# Mutating a minibinder against an Lrp/AsnC family regulator

## The starting design

The target is an Lrp/AsnC family transcriptional regulator from Actinomycetota, possibly just one domain of the protein.

Target sequence: MDAYVYLQIAPGTMNGVLAGLASSSQVRRAIPVIGAWDVMVHAEGPDLATIAIQVLSGIHHVPGVLRTMTAPVVPPDRIDAQGWGASRAPAMIGDACYVHIKAEAGAAGGIAERLGEISNVSGTAVLGGGYDLLACVPQPWEAASAVILEEIQPLPGVISTDTLISIAYEEPDEDRDQFSAWT

Starting binder: MSEEQKKIEKELKKLNKEYRKLQAKNQKILEKMDKKLKSGGEISDEDLKELKEVFEKVMETYMKIRELRKKQ

All structures and binding changes described here come from computational prediction, not from experiment.

The 72-residue binder lays two helices, joined by a loop, across the target. Helix 1 runs from the target's Ala105 and Asp132 past Thr70 to His60. The loop touches the target's Ile53, and helix 2 travels back over its Ala49, Pro72 and Ile79. Each candidate makes one mutation in the binder and is compared with the best design so far.

## Arg20→Trp

Arg20, in helix 1, forms a salt bridge with the target's Asp132 and a hydrogen bond to its Ala103 backbone. In the presence of Arg20→Trp, predicted binding appears unaffected. The candidate cannot be placed reliably on the target, so the tie does not show that those bonds are dispensable. The starting design stays.

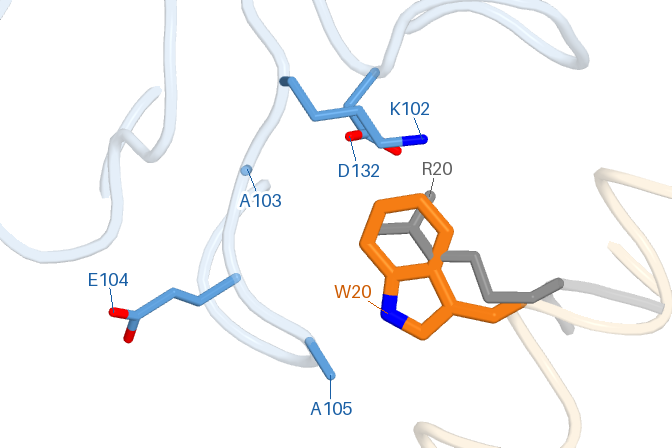
Arg20→Trp near the target's Ala103 and Asp132, with the old side chain in gray, the new one in orange and target residues in blue. The close-ups each come from a single predicted structure, whose polar contacts are dashed; the text follows the consensus of the predictions, so the two can differ.

## Lys35→Glu

Lys35, also in helix 1, has no lasting contact with the target. Relative to the starting design, Lys35→Glu seems to leave predicted complex formation unaffected. That fits a charge reversal away from the interface, although this candidate's placement is uncertain too. It is set aside.

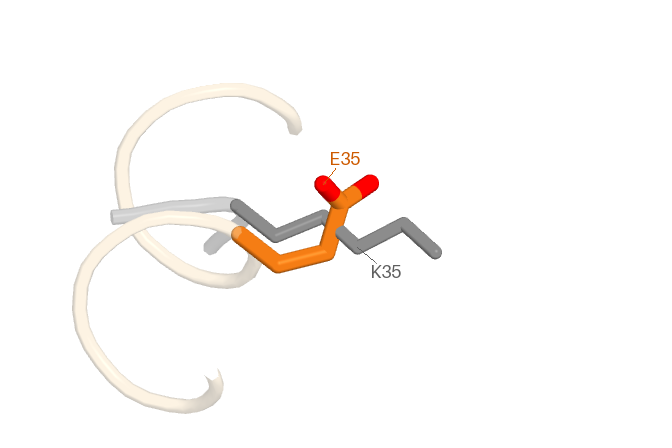
Lys35→Glu, with no target residue near enough to draw.

## Tyr62→Phe

Tyr62, in helix 2, rests against the target's Ile79 and Val126. When you put Tyr62→Phe into the binder, predicted affinity rises sharply. The ring keeps both partners and adds the target's Ala108, while binder Leu37 loses touch with the target's His60. This nonpolar patch probably suits a ring without a hydroxyl, which is costly to bury unpaired. Phe62 is carried forward.

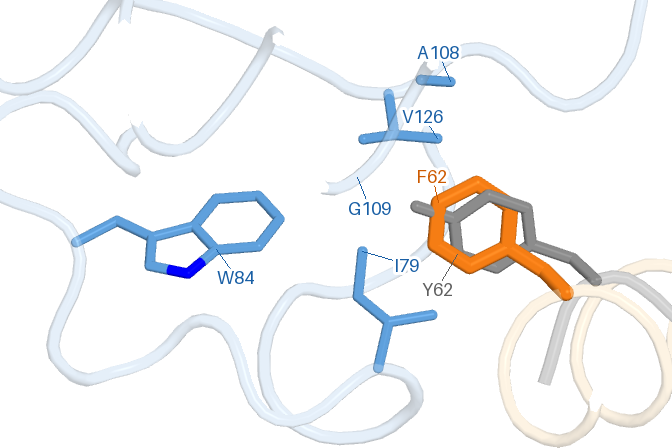
Tyr62→Phe among the target's Ile79, Ala108 and Val126.

## Phe55→Ser

Phe55, in helix 2, lies against the target's Met1, Leu48 and Pro72. Swap in Phe55→Ser and the design ends up a much weaker binder in the model. No dependable bound arrangement emerges. A small, polar serine presumably cannot fill the hydrophobic space the ring occupied, and Phe55 stays.

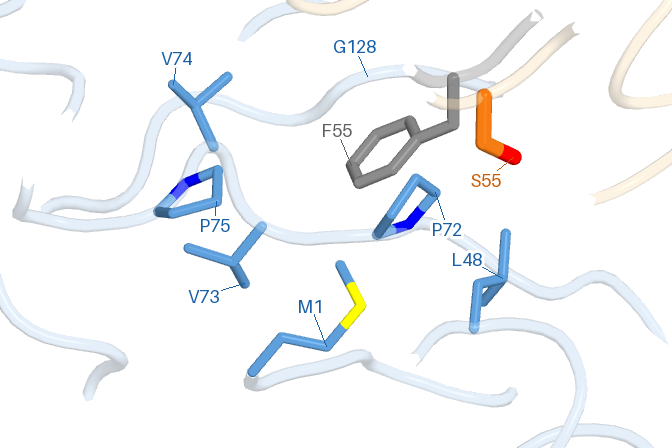
Phe55→Ser beside the target's Met1, Leu48 and Pro72.

## Lys38→Met

Lys38, late in helix 1, leans on the target's His60 and hydrogen-bonds to its Leu66 backbone. In the presence of Lys38→Met, predicted binding appears diminished. Methionine still meets His60 but has no amino group to donate the hydrogen bond. That loss may explain the result, though several contacts elsewhere also shift. Lysine is retained.

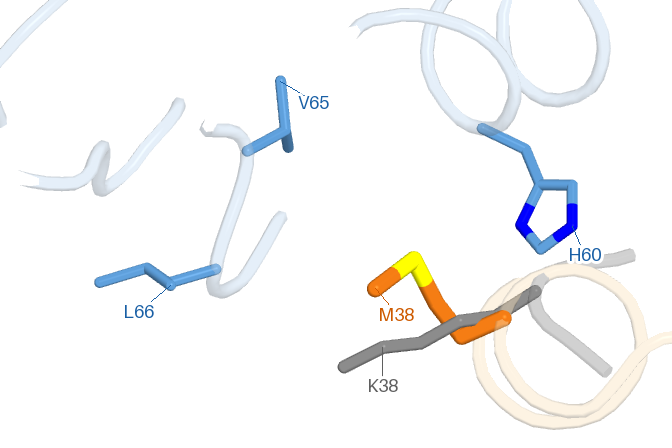
Lys38→Met near the target's His60 and Leu66.

## Phe62→Val

Phe62 touches the target's Ile79, Ala108 and Val126. Relative to the best design so far, Phe62→Val seems to strongly disfavor complex formation in the prediction, and the model finds no convincing way to seat the binder. Valine is nonpolar but probably too short to span the patch, and its branching near the backbone suits helices less well. Together with the tyrosine comparison, this suggests a need for both bulk and nonpolar character. Phe62 stays.

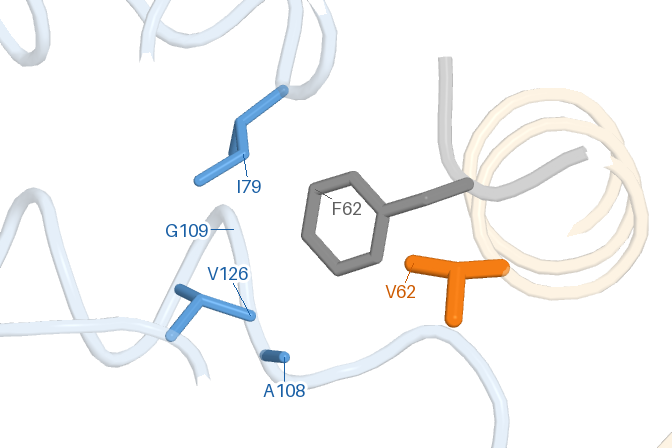
Phe62→Val with the target's Ile79, Ala108 and Val126.

## Leu48→Trp

The binder's Leu48, early in helix 2, sits against the target's Ala49 and Ile53. When you put Leu48→Trp into the binder, predicted affinity falls steeply. There is no trustworthy structure to inspect, but the rigid double ring may be too large to fit against the target's helix. The mutation is dropped.

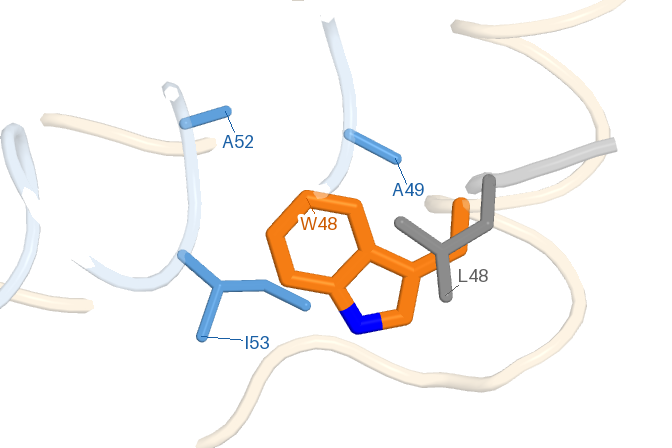
Leu48→Trp facing the target's Ala49, Ala52 and Ile53.

## Leu48→Glu

The same leucine, still touching the target's Ala49 and Ile53, now gives way to a charged residue. Swap in Leu48→Glu and the design ends up a stronger predicted binder. Glutamate keeps both contacts, and binder Met33 gains one with Ile53. No new salt bridge or hydrogen bond explains the improvement. Perhaps a slim chain can lie against the target with its charge in water, where tryptophan would crowd the site. Glu48 is carried forward.

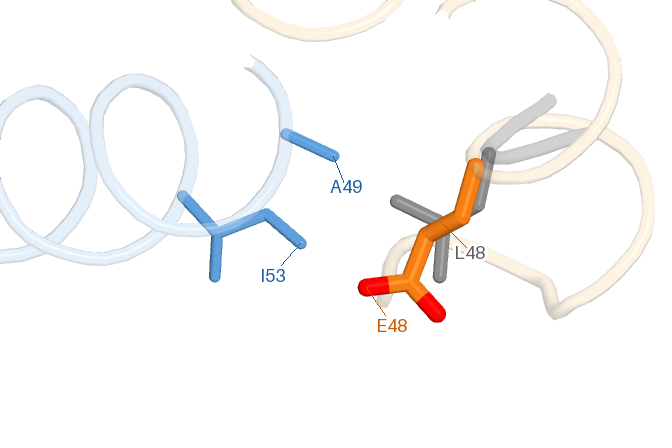
Leu48→Glu against the target's Ala49 and Ile53.

## Gln23→Thr

In the best design so far, Gln23 of helix 1 hydrogen-bonds to the target's Asp132. In the presence of Gln23→Thr, predicted binding appears unaffected. The shorter threonine gives up that bond and rests on the target's Gly128, with a few other contacts rearranging. The bond seems replaceable, but without a gain Gln23 stays.

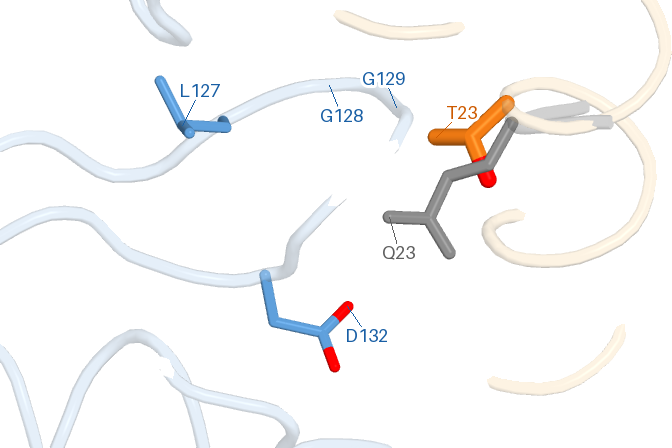
Gln23→Thr near the target's Gly128 and Asp132.

## Lys52→Asn

Lys52, in helix 2, touched the target's Ala49 at the start but now has no consistent partner. Relative to the best design so far, Lys52→Asn seems to favor complex formation in the model. Asparagine nestles against the target's Asp47 and Ala49 and hydrogen-bonds to the backbone of its Leu48 and Ala49. These residues begin a helix, where backbone NH groups often lack partners, so a short amide probably serves as a cap. Asn52 is carried forward.

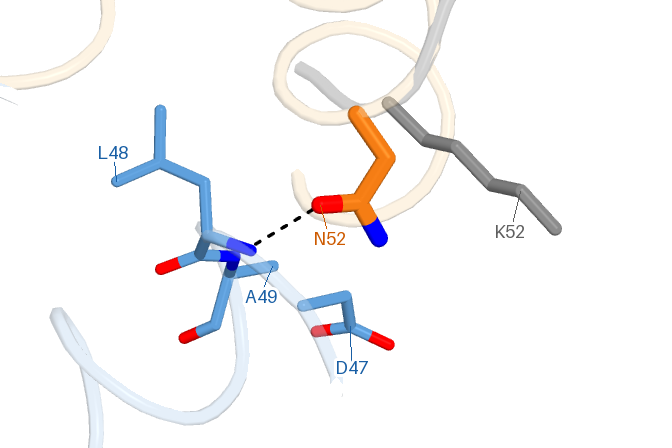
Lys52→Asn beside the target's Asp47, Leu48 and Ala49.

## Glu56→Ser

Glu56, in helix 2, forms a salt bridge with the target's Arg78. When you put Glu56→Ser into the binder, predicted affinity holds. Serine makes no persistent contact, while binder Gln23 and Phe62 pick up the target's Gly128 and Val74, respectively. The bridge may add little because water competes for both charges, or the new packing may offset its loss. Glu56 remains.

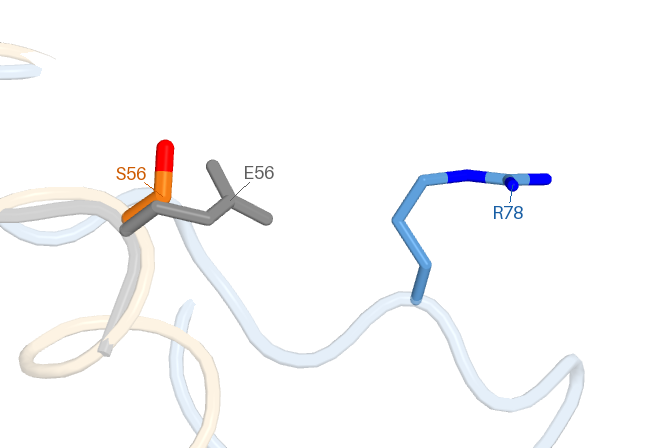
Glu56→Ser opposite the target's Arg78.

## Asn16→Tyr

Asn16, in helix 1, touches the target's Ala105 and hydrogen-bonds to its Gly106 backbone. Swap in Asn16→Tyr and the candidate is expected to bind much like the best design so far. Tyrosine lies against both residues without the bond, and binder Arg66 gains a hydrogen bond to the target's Gly109 backbone. The exchange looks roughly even, and Asn16 is kept.

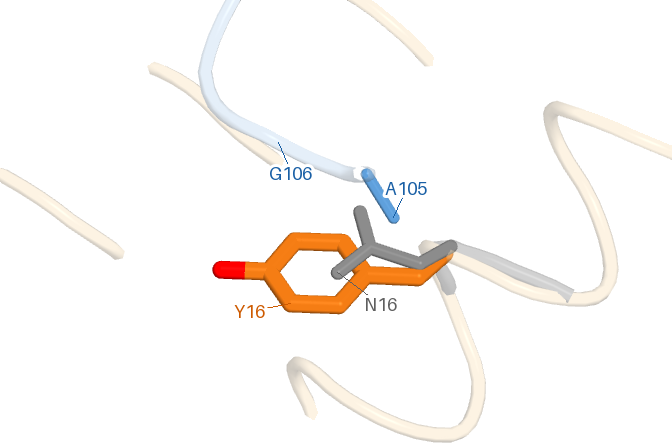
Asn16→Tyr next to the target's Ala105 and Gly106.

## Leu51→Val

Leu51, in helix 2, meets the target's Leu48 and Ala49. In the presence of Leu51→Val, predicted binding appears unaffected. Valine reaches both partners, suggesting that a smaller hydrophobic side chain is enough here. The mutation is not adopted.

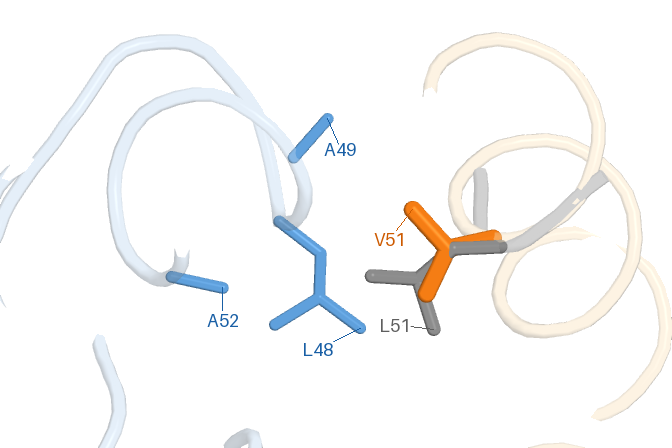
Leu51→Val against the target's Leu48 and Ala49.

## Ile43→Val

Ile43, in the connecting loop, rests on the target's Ile53. Relative to the best design so far, Ile43→Val seems to leave modelled complex formation unaffected. The contact survives with one carbon fewer, so that carbon probably contributes little. Ile43 stays.

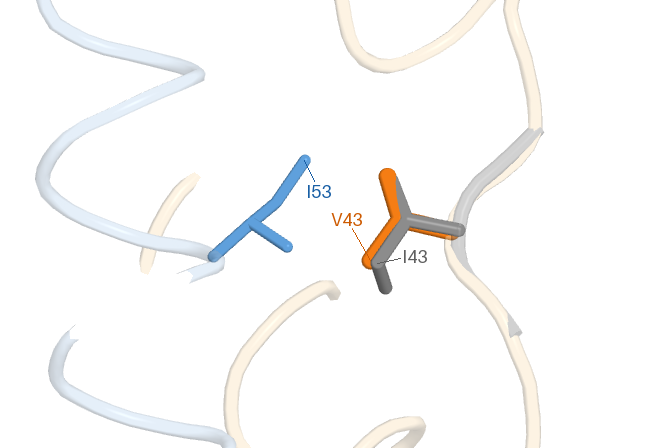
Ile43→Val beside the target's Ile53.

## Leu37→Arg

Leu37, in helix 1, makes a hydrophobic contact with the target's Leu56. When you put Leu37→Arg into the binder, predicted affinity falls. Arginine keeps that contact, extends to the target's Ile59 and Val65, and forms hydrogen bonds with its His60 and Val65 involving backbone atoms. However, binder Asp34 loses its hydrogen bond to His60 and its contact with Leu56, and binder Lys38 also parts from His60. Disturbing these neighbors and placing a charge among nonpolar residues probably costs more than the added contacts repay. Leucine is retained.

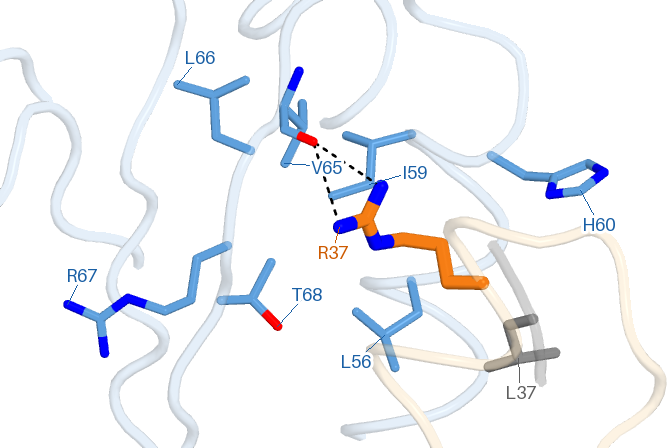
Leu37→Arg among the target's Leu56, Ile59, His60 and Val65.

## Met33→Ile

Met33, in helix 1, only grazes the target's Ala52 and Ile53. Swap in Met33→Ile and predicted binding ends up about the same. Isoleucine brushes the target's Ile53 and Leu56 just as lightly, consistent with a marginal role for this position. Met33 stays.

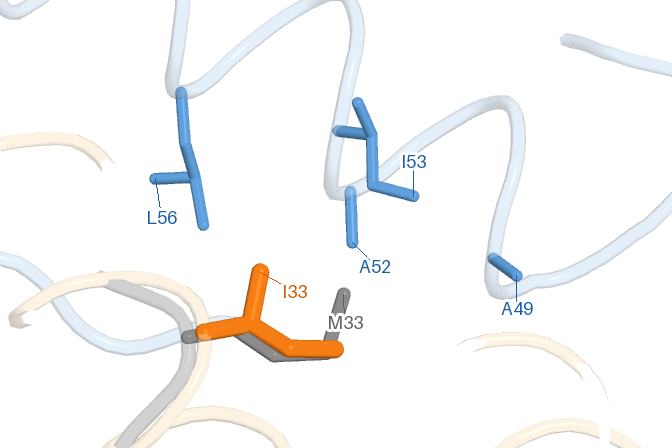
Met33→Ile near the target's Ala52, Ile53 and Leu56.

## The final design

The best design overall combines Tyr62→Phe, Leu48→Glu and Lys52→Asn, all in helix 2. It is predicted to bind far better than the starting design, and its interface is modelled with confidence.

Final binder: MSEEQKKIEKELKKLNKEYRKLQAKNQKILEKMDKKLKSGGEISDEDEKELNEVFEKVMETFMKIRELRKKQ

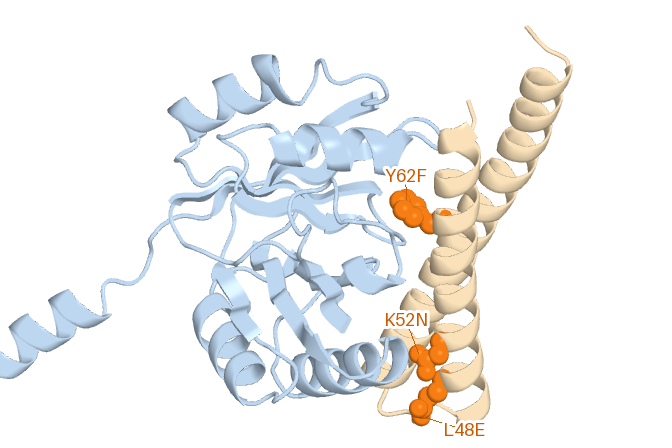
The final complex, with the target in pale blue, the binder in pale orange and side chains that differ from the start as orange spheres.

## What this target wants from a binder

The predictions favor two large nonpolar anchors on helix 2: Phe55 against the target's Met1, Leu48 and Pro72, and Phe62 against its Ile79 and Val126. Nearby, they favor a short amide at binder position 52 to bond with the backbone at the start of a target helix, and glutamate over leucine at position 48. On helix 1, they prefer leucine to arginine at 37 and lysine to methionine at 38, beside the target's Leu56 and His60.

Binder positions 16, 23, 33, 43, 51 and 56 each tolerate the one replacement tried. The ties at 20 and 35 say less, because those candidates' structures are uncertain.

The predictions argue against shrinking either anchor, adding a hydroxyl to the ring at 62 or putting tryptophan at 48. They also caution against gaining contacts at the expense of neighboring ones, as arginine does at 37.